Editing an antibody Fv against an ATP-cone domain

The target, an ATP-cone domain-containing protein from the Patescibacteria group: MYKVEKKDGTLEDFDRGKIINGAARAGASPEEAEKIADAIETWLPTAAKDNVVNSMVIRTKGLEVFRSLNPEAAAKFESYKKPEA

The starting antibody Fv: VH: DVQLQESGPSLVKPSQTLSLTCSVTGDSVSKGAWSWIRKFPGNRLEYMGYVNKNDYKRYNPSLKSRISITRDTSKNQYYLDLNSVTTEDTATYYCANFNLEYWGQGTLVTVSA VL: DIVLTQSPATLSVTPGNSVSLSCRASQSISEFLHWYQQKSHESPRLLIKYATELESGIPSRFSGSGSGTDFTLSINSVETEDFGMYFCQQSYVRPLTFGGGTKLEIK

Co-folded model of the target and the binder:
């Protein structure tokens, strides 16, 4: 059960659905969106401290995976959204 | 626009509690998160912790249970309490916003018998 | 905890010359490295965020580069107001940590 530390210091539960929806809006296939979410979830235990991870760190990991799968959609995603402070 | 200002005693005796206030203008302590940082003699900076709008607190483990960060939204202030101080707690203390973009001017606190 | 090692500890420069300051992290922190300036009797001032992003209001003679473990702050044509301490700070994982600083002084 992981928490995400947002830019303004608030904590939210980790939600793989937000990752999937964001990738899909940028043009990722359902398979690509699931792969991105899976990669982030697998990586979370190595990045979290006290089950908390920074939202920008998650975003950077997600973009890394997204670029390897679908560079064009990753570029669109990068232009659309940034985590709120 | 956003300004932070530390206040409190400049001299504290060992074993006592160091208590500081940060007064904020141009923003509200009821939103976001608010930090304390200290700078030791010799230019070593240490991030101490923050309190957020939901009163969630996250502290540097090096301070263990000695630290408490609280806020008073009616006064637009937040506070640092550091218990059981020693001479090794002598430092300049800064308040800052969560992302360390805006800092107070700093206040030197000396811990001496 | 992530250790940030800054070098050199002191850097002497004649105004008008260019310098580079190094920050090395004990593990990869991706781009989550920030640079601060602290002049005598002042509080720290954010210069560069996320390794390369110049903070609003900071002169363009400042620039940042690097990713992972090795980061550089560059100052083109040092001005007299640039002398002071420079610190790097990581935001990859808590607790947030700072480097030991580089003192930039007049030669």
């Amino acid at each position: 059960m992981y928490k995400v530390e947002k830019k303004d210091g608030t904590l939210e539960d980790f939600d793989r659905g937000k990752i999937i929806n964001g990738a899909a809006r940028a043009g990722a296939s359902p398979e690509e969106a699931e792969k991105i979410a899976d990669a982030i979830e697998t990586w979370l235990p190595t990045a979290a401290k006290d089950n908390v991870v920074n939202s920008m760190v998650i975003r950077t990991k997600g973009l890394e995976v997204f670029r390897s799968l679908n560079p064009e959609a990753a570029a669109k995603f990068e232009s659309y959204k940034k985590p709120e402070a | 626009d956003v300004q932070l200002q530390e206040s409190g005693p400049s001299l504290v005796k060992p074993s006592q509690t160091l208590s500081l206030t940060c007064s904020v203008t141009g923003d509200s302590v009821s939103k976001g998160a608010w930090s304390w940082i200290r700078k030791f003699p010799g230019n070593r900076l240490e991030y101490m912790g923050y309190v957020n709008k939901n009163d969630y607190k996250r502290y540097n483990p090096s301070l263990k249970s000695r630290i408490s960060i609280t806020r008073d939204t009616s006064k637009n202030q937040y506070y640092l309490d550091l218990n059981s101080v020693t001479t090794e707690d002598t430092a300049t203390y800064y308040c800052a916003n969560f992302n360390l973009e805006y800092w107070g001017q700093g206040t030197l606190v000396t811990v001496s018998a | 905890d992530i250790v940030l090692t800054q070098s050199p500890a002191t850097l002497s420069v004649t105004p008008g010359n260019s310098v580079s300051l190094s920050c090395r992290a004990s593990q990869s922190i991706s781009e989550f490295l920030h640079w601060y300036q602290q002049k005598s009797h002042e509080s720290p001032r954010l210069l560069i965020k996320y390794a390369t992003e110049l903070e609003s209001g900071i002169p363009s003679r400042f620039s940042g580069s690097g990713s992972g473990t090795d980061f550089t702050l560059s100052i083109n044509s040092v001005e007299t107001e640039d002398f002071g301490m420079y610190f790097c700070q990581q935001s990859y994982v808590r607790p947030l940590t700072f480097g030991g600083g580089t003192k930039l002084e007049i030669k």

The site spans a strand and loop (E5, K7, D8, G9, T10, L11), a helical face (W43, A47, M56, V57, T60) and nearby K49, V52 and N54. Binder residues carry HC or LC for heavy or light chain and are numbered sequentially along each chain; unprefixed residues are the target's. Every structure here is a computed model, and every binding outcome is a prediction drawn from such models. Each trial is compared with the working design, the best one so far.

1. Does HC N54K increase binding, decrease it or leave it unchanged? Predicted binding increases. In CDR-H2, the asparagine only grazes T10, whereas the longer lysine packs against it. HC K53 trades its T10 contact for a salt bridge with D8, and HC Y50 gains packing and a backbone hydrogen bond at G9. These gains plausibly outweigh the lost bond from HC N99 to the K7 backbone. The edit joins the working design.

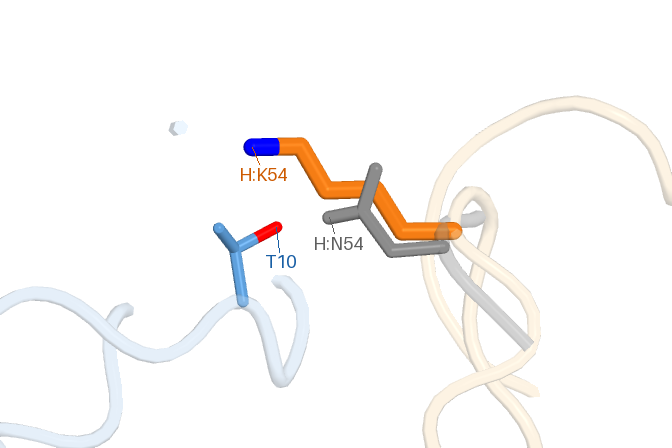
HC N54K beside T10, with the old side chain gray, the new one orange and target residues blue. Dashes in these pictures mark polar contacts in a single prediction; the text goes by what most predictions agree on, which may be fewer bonds.

2. How does HC Y50L affect recognition of the target? Predicted recognition suffers. This CDR-H2 tyrosine hydrogen-bonds to E5 and the G9 backbone and packs on G9. Leucine, shorter and without a hydroxyl, only brushes E5, which probably explains the loss. The tyrosine stays.

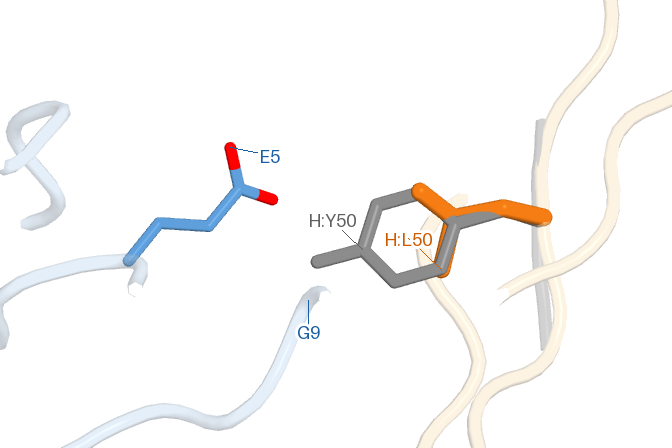
HC Y50L with E5 and G9.

3. Is it true that HC A33I leaves binding unaffected? No, binding is predicted to drop. The CDR-H1 alanine lies lightly against D8 and G9. Isoleucine packs on D8, but HC K53 loses its salt bridge there, and HC N52 shifts its backbone hydrogen bond from G9 to D8. A branched, nonpolar group may disturb the charge pairing around the aspartate. The edit is discarded.

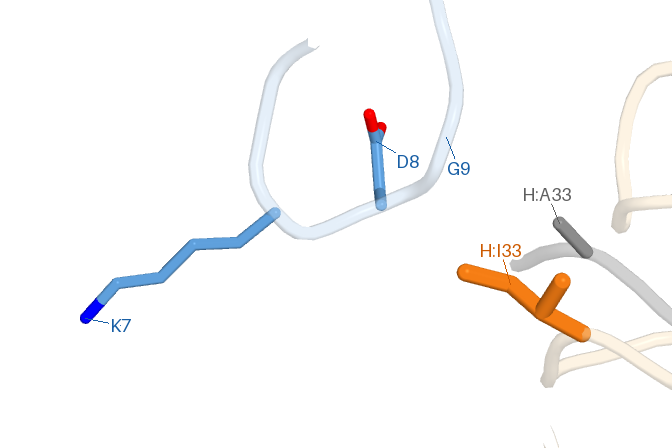
HC A33I with K7, D8 and G9.

4. Does binding rise, fall or hold with LC Y92E? Predicted binding falls sharply. The CDR-L3 tyrosine packs on V57, and with glutamate the model finds no reliable placement for the binder. A charged group is probably a poor substitute for a ring against this nonpolar helix surface. The edit is rejected.

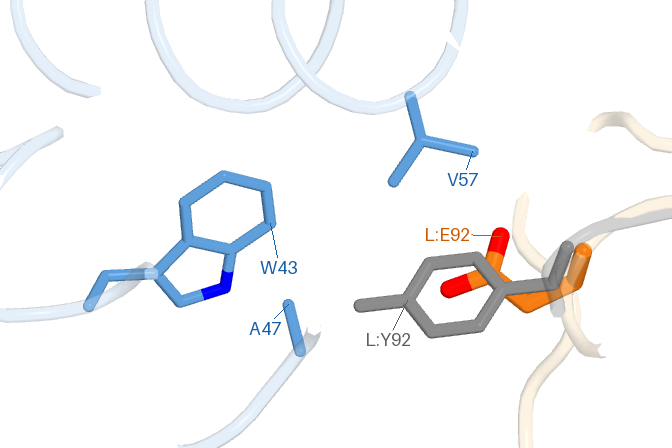
LC Y92E with W43, A47 and V57.

5. What does LC Y92A do to recognition? Predicted recognition suffers badly. Alanine hardly reaches V57, which the tyrosine covered. The heavy chain also shifts, losing the HC Y50 contacts with G9 and the HC K54 packing on T10 while regaining some starting contacts. Since alanine adds no charge, losing the ring appears costly in itself. The tyrosine remains.

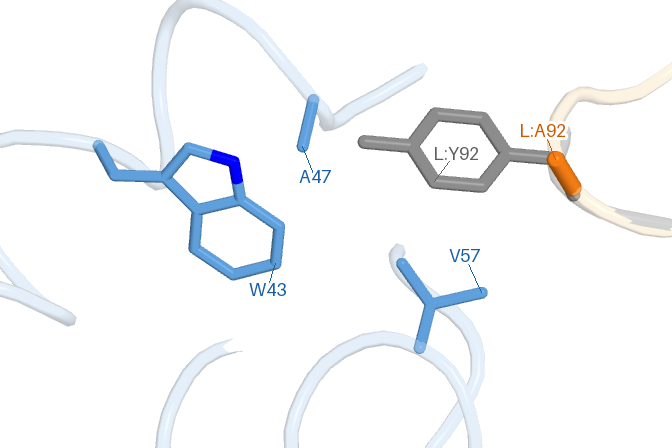
LC Y92A with W43, A47 and V57.

6. Would HC N52E together with HC F98S leave binding as it is? No, predicted binding drops steeply. Originally, HC N52 packs on G9 and bonds to its backbone, while HC F98 in CDR-H3 packs on E5, K7 and G9. The variant docks differently: the serine meets P30, and the glutamate hydrogen-bonds to S29 and the backbone of target E31, close to that residue's like charge. Either edit could have dislodged the binder, and neither is kept.

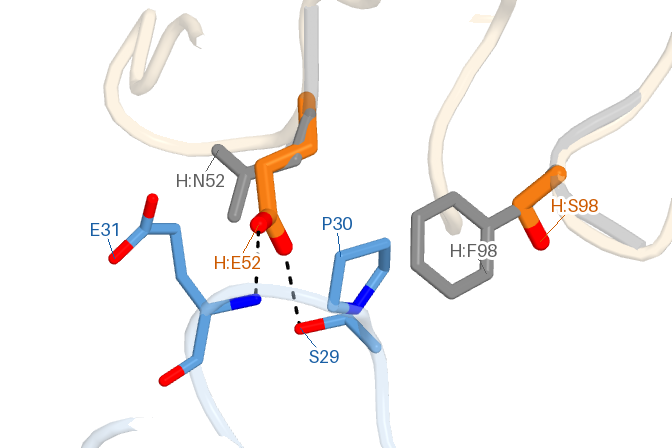
HC N52E and HC F98S with target S29, P30 and E31, the two designs overlaid.

7. Is binding increased, decreased or unchanged by LC F32Y? It is predicted to decrease. The CDR-L1 phenylalanine packs on M56, V57 and T60. Tyrosine still packs on the first two and hydrogen-bonds to their backbones and to T60, while LC E31 loses its T60 bond. These contacts do not readily explain the decline, though burying a hydroxyl may cost more than its bonds repay. Phenylalanine stays.

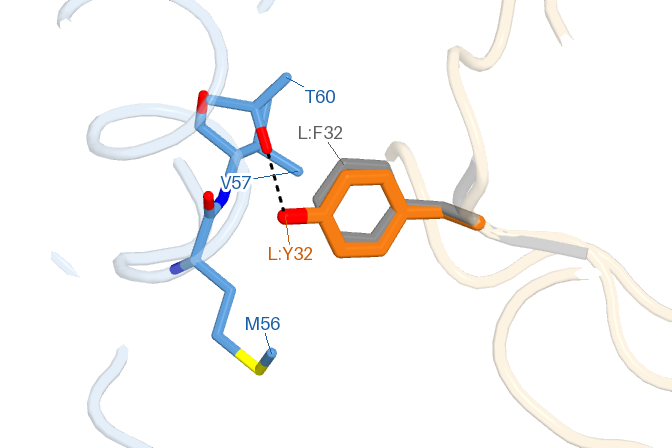
LC F32Y with M56, V57 and T60.

8. How well is the target recognised after LC Y92L? Far less well, the model predicts. Where tyrosine rests on V57, leucine yields no dependable complex. Taken with glutamate and alanine, this suggests that nonpolar character is not enough and that the tyrosine's reach or flat shape matters. The edit is dropped.

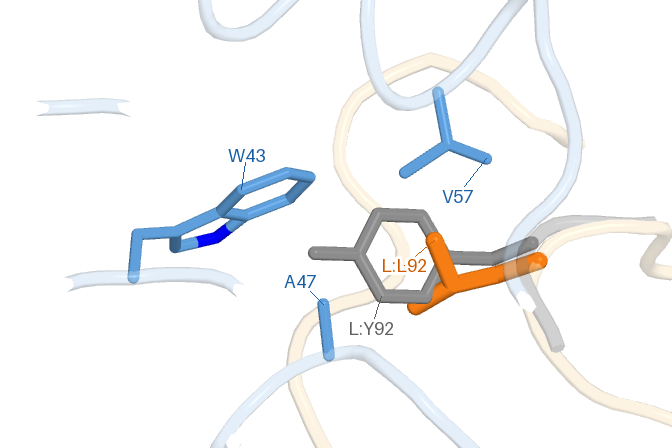
LC Y92L with W43, A47 and V57.

9. Is binding indifferent to LC F32W? No, a large drop is predicted. Phenylalanine fits against M56, V57 and T60, but the tryptophan variant cannot be placed with confidence. Both enlargements of this ring fare worse, which suggests limited room against the helix. The working design stands.

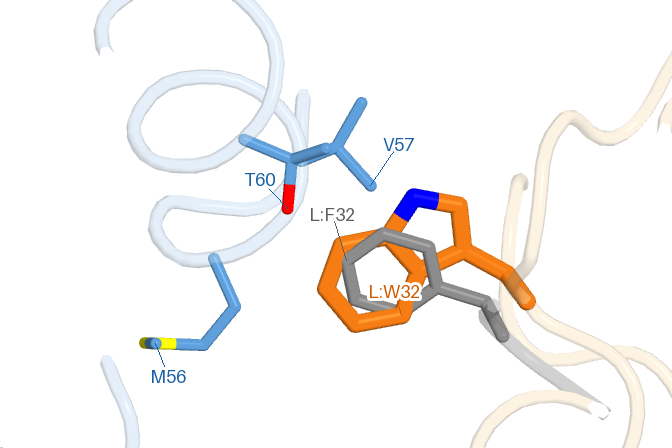
LC F32W with M56, V57 and T60.

10. Which way, if any, does HC Y50R move binding? Strongly downward, according to the prediction. Arginine might in principle pair with E5, but no credible complex emerges to replace the tyrosine's contacts with E5 and G9. HC R58 and LC R94 already pair with E5, so another positive charge may crowd them. As with leucine, the missing ring may also matter. The edit is discarded.

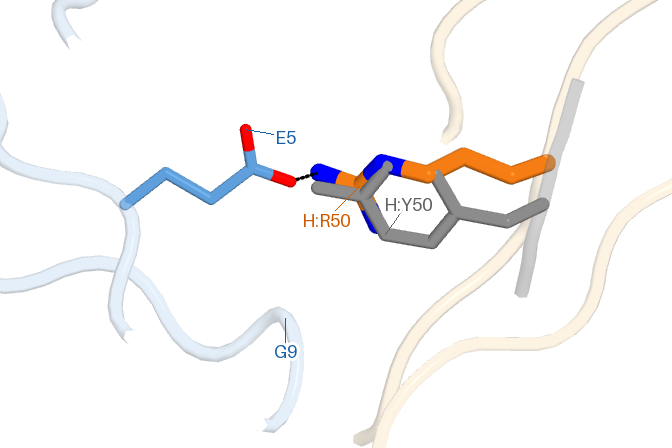
HC Y50R with E5 and G9.

11. What effect does LC R94K have on recognition? Predicted recognition suffers greatly. This CDR-L3 arginine both packs on E5 and forms a salt bridge with it. Lysine keeps the bridge but loses the packing, and HC K54 comes off T10. Charge alone seems insufficient; arginine's broad, flat guanidinium group may supply the fit. Arginine is retained.

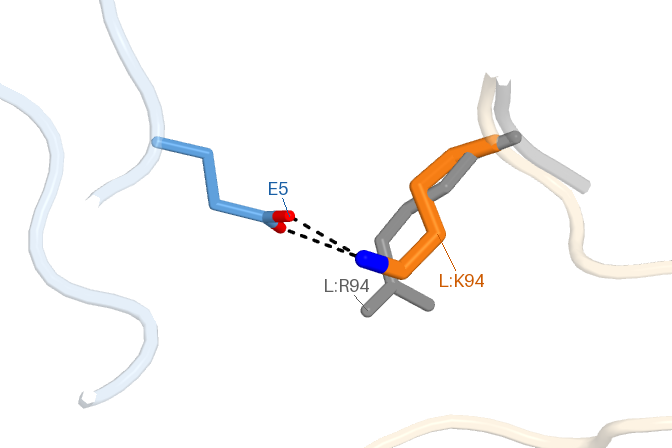
LC R94K with E5.

12. Is it true that combining HC F98S and LC R94E makes no difference? No, predicted binding falls a long way. Both original residues pack on E5, and the variant has no trustworthy docking. Serine removes a large side chain, while glutamate puts a negative charge where arginine paired with one. Either could be damaging, and their effects cannot be separated. Both are rejected.

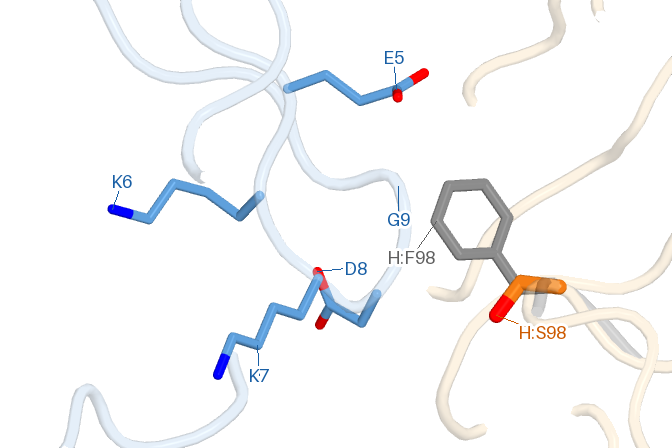
HC F98S with E5, K6, K7, D8 and G9, the two designs overlaid.

13. Does LC Y50F strengthen binding, weaken it or leave it alone? Predicted binding is essentially unchanged. In CDR-L2, either ring only skims M56, so the hydroxyl apparently contributes little at this edge of the interface. With no clear gain, the working design keeps tyrosine.

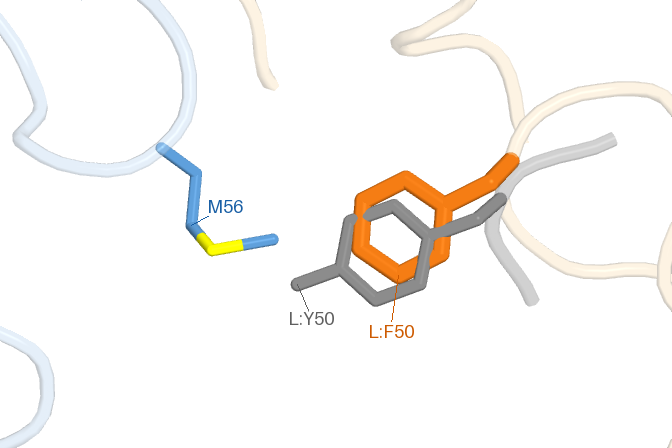
LC Y50F with M56.

14. How does recognition respond to LC F32V with LC V93L? It is predicted to suffer. Valine retains only V57 from the phenylalanine's three partners. In CDR-L3, leucine packs on A47, where the old valine just grazed A47 and K49. Among other shifts, the salt bridge from LC D1 to K49 disappears. Reduced coverage of the helix is a plausible cause, but neither edit is tested alone. Neither is carried forward.

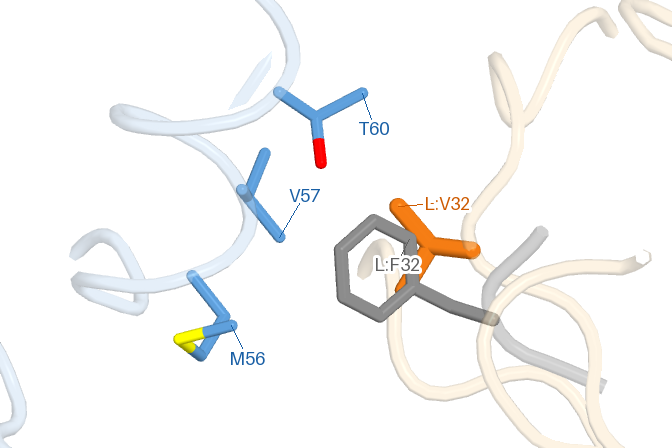
LC F32V with M56, V57 and T60.

15. Would binding be unaffected by HC K54Y plus LC R94T? No, it is predicted to drop heavily. The lysine packs on T10 and the arginine pairs with E5; without them, no convincing complex forms in the model. Removing two positive charges near E5 and D8 is a likely cause, though the share of each edit is unknown. Both are discarded.

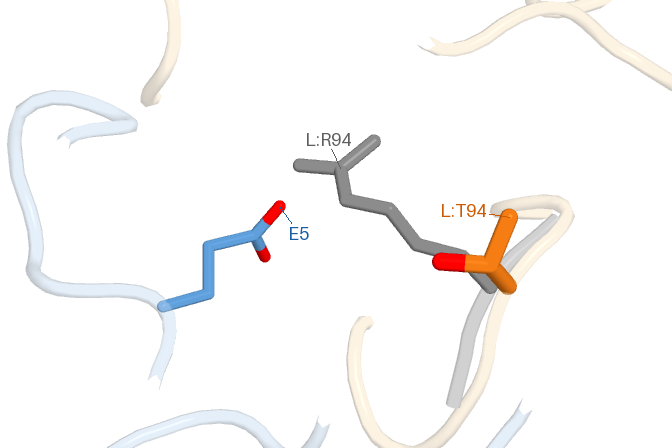
LC R94T with E5.

16. Does HC A33Y raise binding, lower it or leave it level? Predicted binding is much lower. Alanine sits just within reach of D8 and G9, while tyrosine leaves the binder's placement uncertain. Together with isoleucine, this suggests that bulky side chains fit poorly against the loop. The edit is not kept.

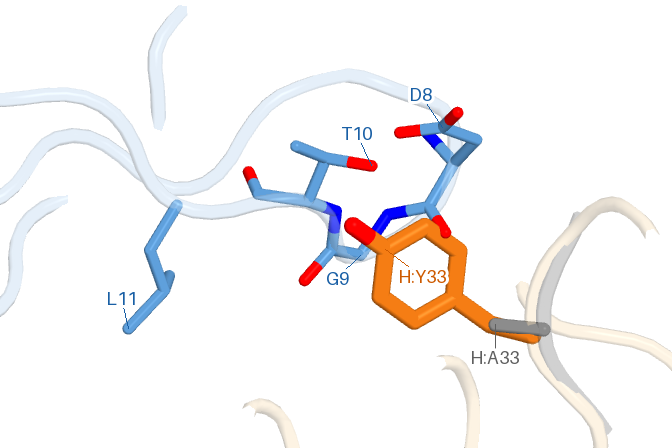
HC A33Y with D8, G9, T10 and L11, the two designs overlaid.

17. What happens to recognition with HC A33N and HC F98L together? Predicted recognition improves. Asparagine packs on D8, which alanine barely reached, and leucine also settles on D8 in place of the phenylalanine's contacts with E5, K7 and G9. HC N52 moves its backbone hydrogen bond from G9 to D8. HC Y56 gains packing on T10 and HC R58 on L11, although HC Y50 loses its bond to E5. A compact polar residue and a smaller hydrophobic neighbour may enclose D8 better, but neither can be credited alone. Both enter the working design.

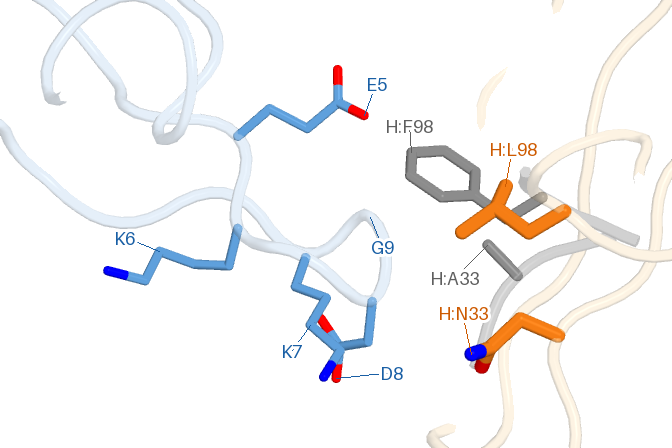
HC A33N and HC F98L with E5, K6, K7, D8 and G9.

18. Is it true that LC E31K has no effect on binding? No, binding is predicted to rise. The CDR-L1 glutamate hydrogen-bonds to T60, whereas lysine scarcely touches it. That bond is evidently dispensable, but the contacts do not explain the gain; a longer-range effect of reversing the charge is one possibility. The edit is kept.

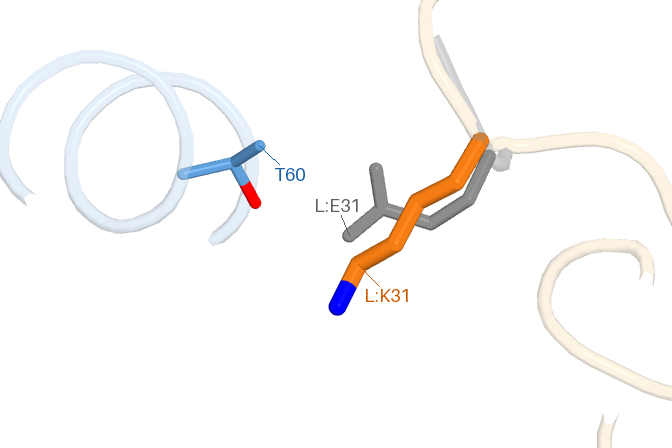
LC E31K with T60.

The best design overall carries HC A33N, HC N54K, HC F98L and LC E31K. It is predicted to bind far better than the starting Fv, with a confidently modelled interface.

Its sequence: VH: DVQLQESGPSLVKPSQTLSLTCSVTGDSVSKGNWSWIRKFPGNRLEYMGYVNKKDYKRYNPSLKSRISITRDTSKNQYYLDLNSVTTEDTATYYCANLNLEYWGQGTLVTVSA VL: DIVLTQSPATLSVTPGNSVSLSCRASQSISKFLHWYQQKSHESPRLLIKYATELESGIPSRFSGSGSGTDFTLSINSVETEDFGMYFCQQSYVRPLTFGGGTKLEIK

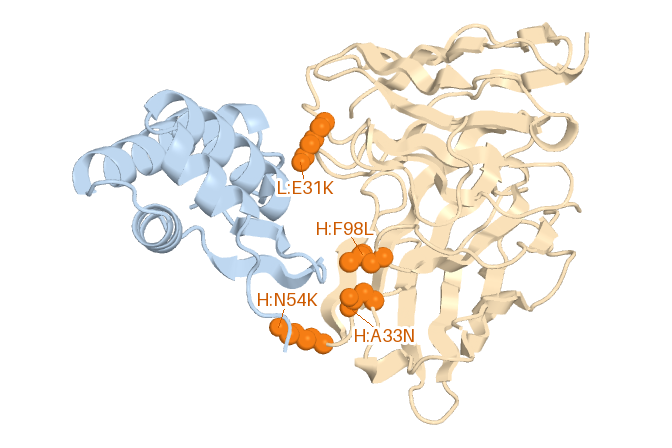
The whole final complex, with the target pale blue, the binder pale orange and side chains that differ from the start as orange spheres.

On the target's strand and loop, the predictions favor positive charge and a close fit. E5 takes salt bridges from HC R58 and LC R94, and lysine is a poor substitute for the latter. In the final model, D8 pairs with HC K54, packs against HC N33, HC K53 and HC L98, and offers its backbone to HC N52. Tyrosine is preferred at HC 50, against G9, with HC Y56 covering G9 and L11.

On the helical face, the predictions favor aromatic rings of particular sizes: phenylalanine at LC 32 across M56, V57 and T60, and tyrosine at LC 92 against A47 and V57. At the margin, LC 31 does better with lysine than glutamate, and LC 50 accepts tyrosine or phenylalanine. The models argue against bulky hydrophobic residues at HC 33, enlarging LC F32, and replacing HC Y50, LC Y92 or LC R94 with any of the alternatives tried. Serine at HC 98 also looks risky, though it appears only alongside other edits.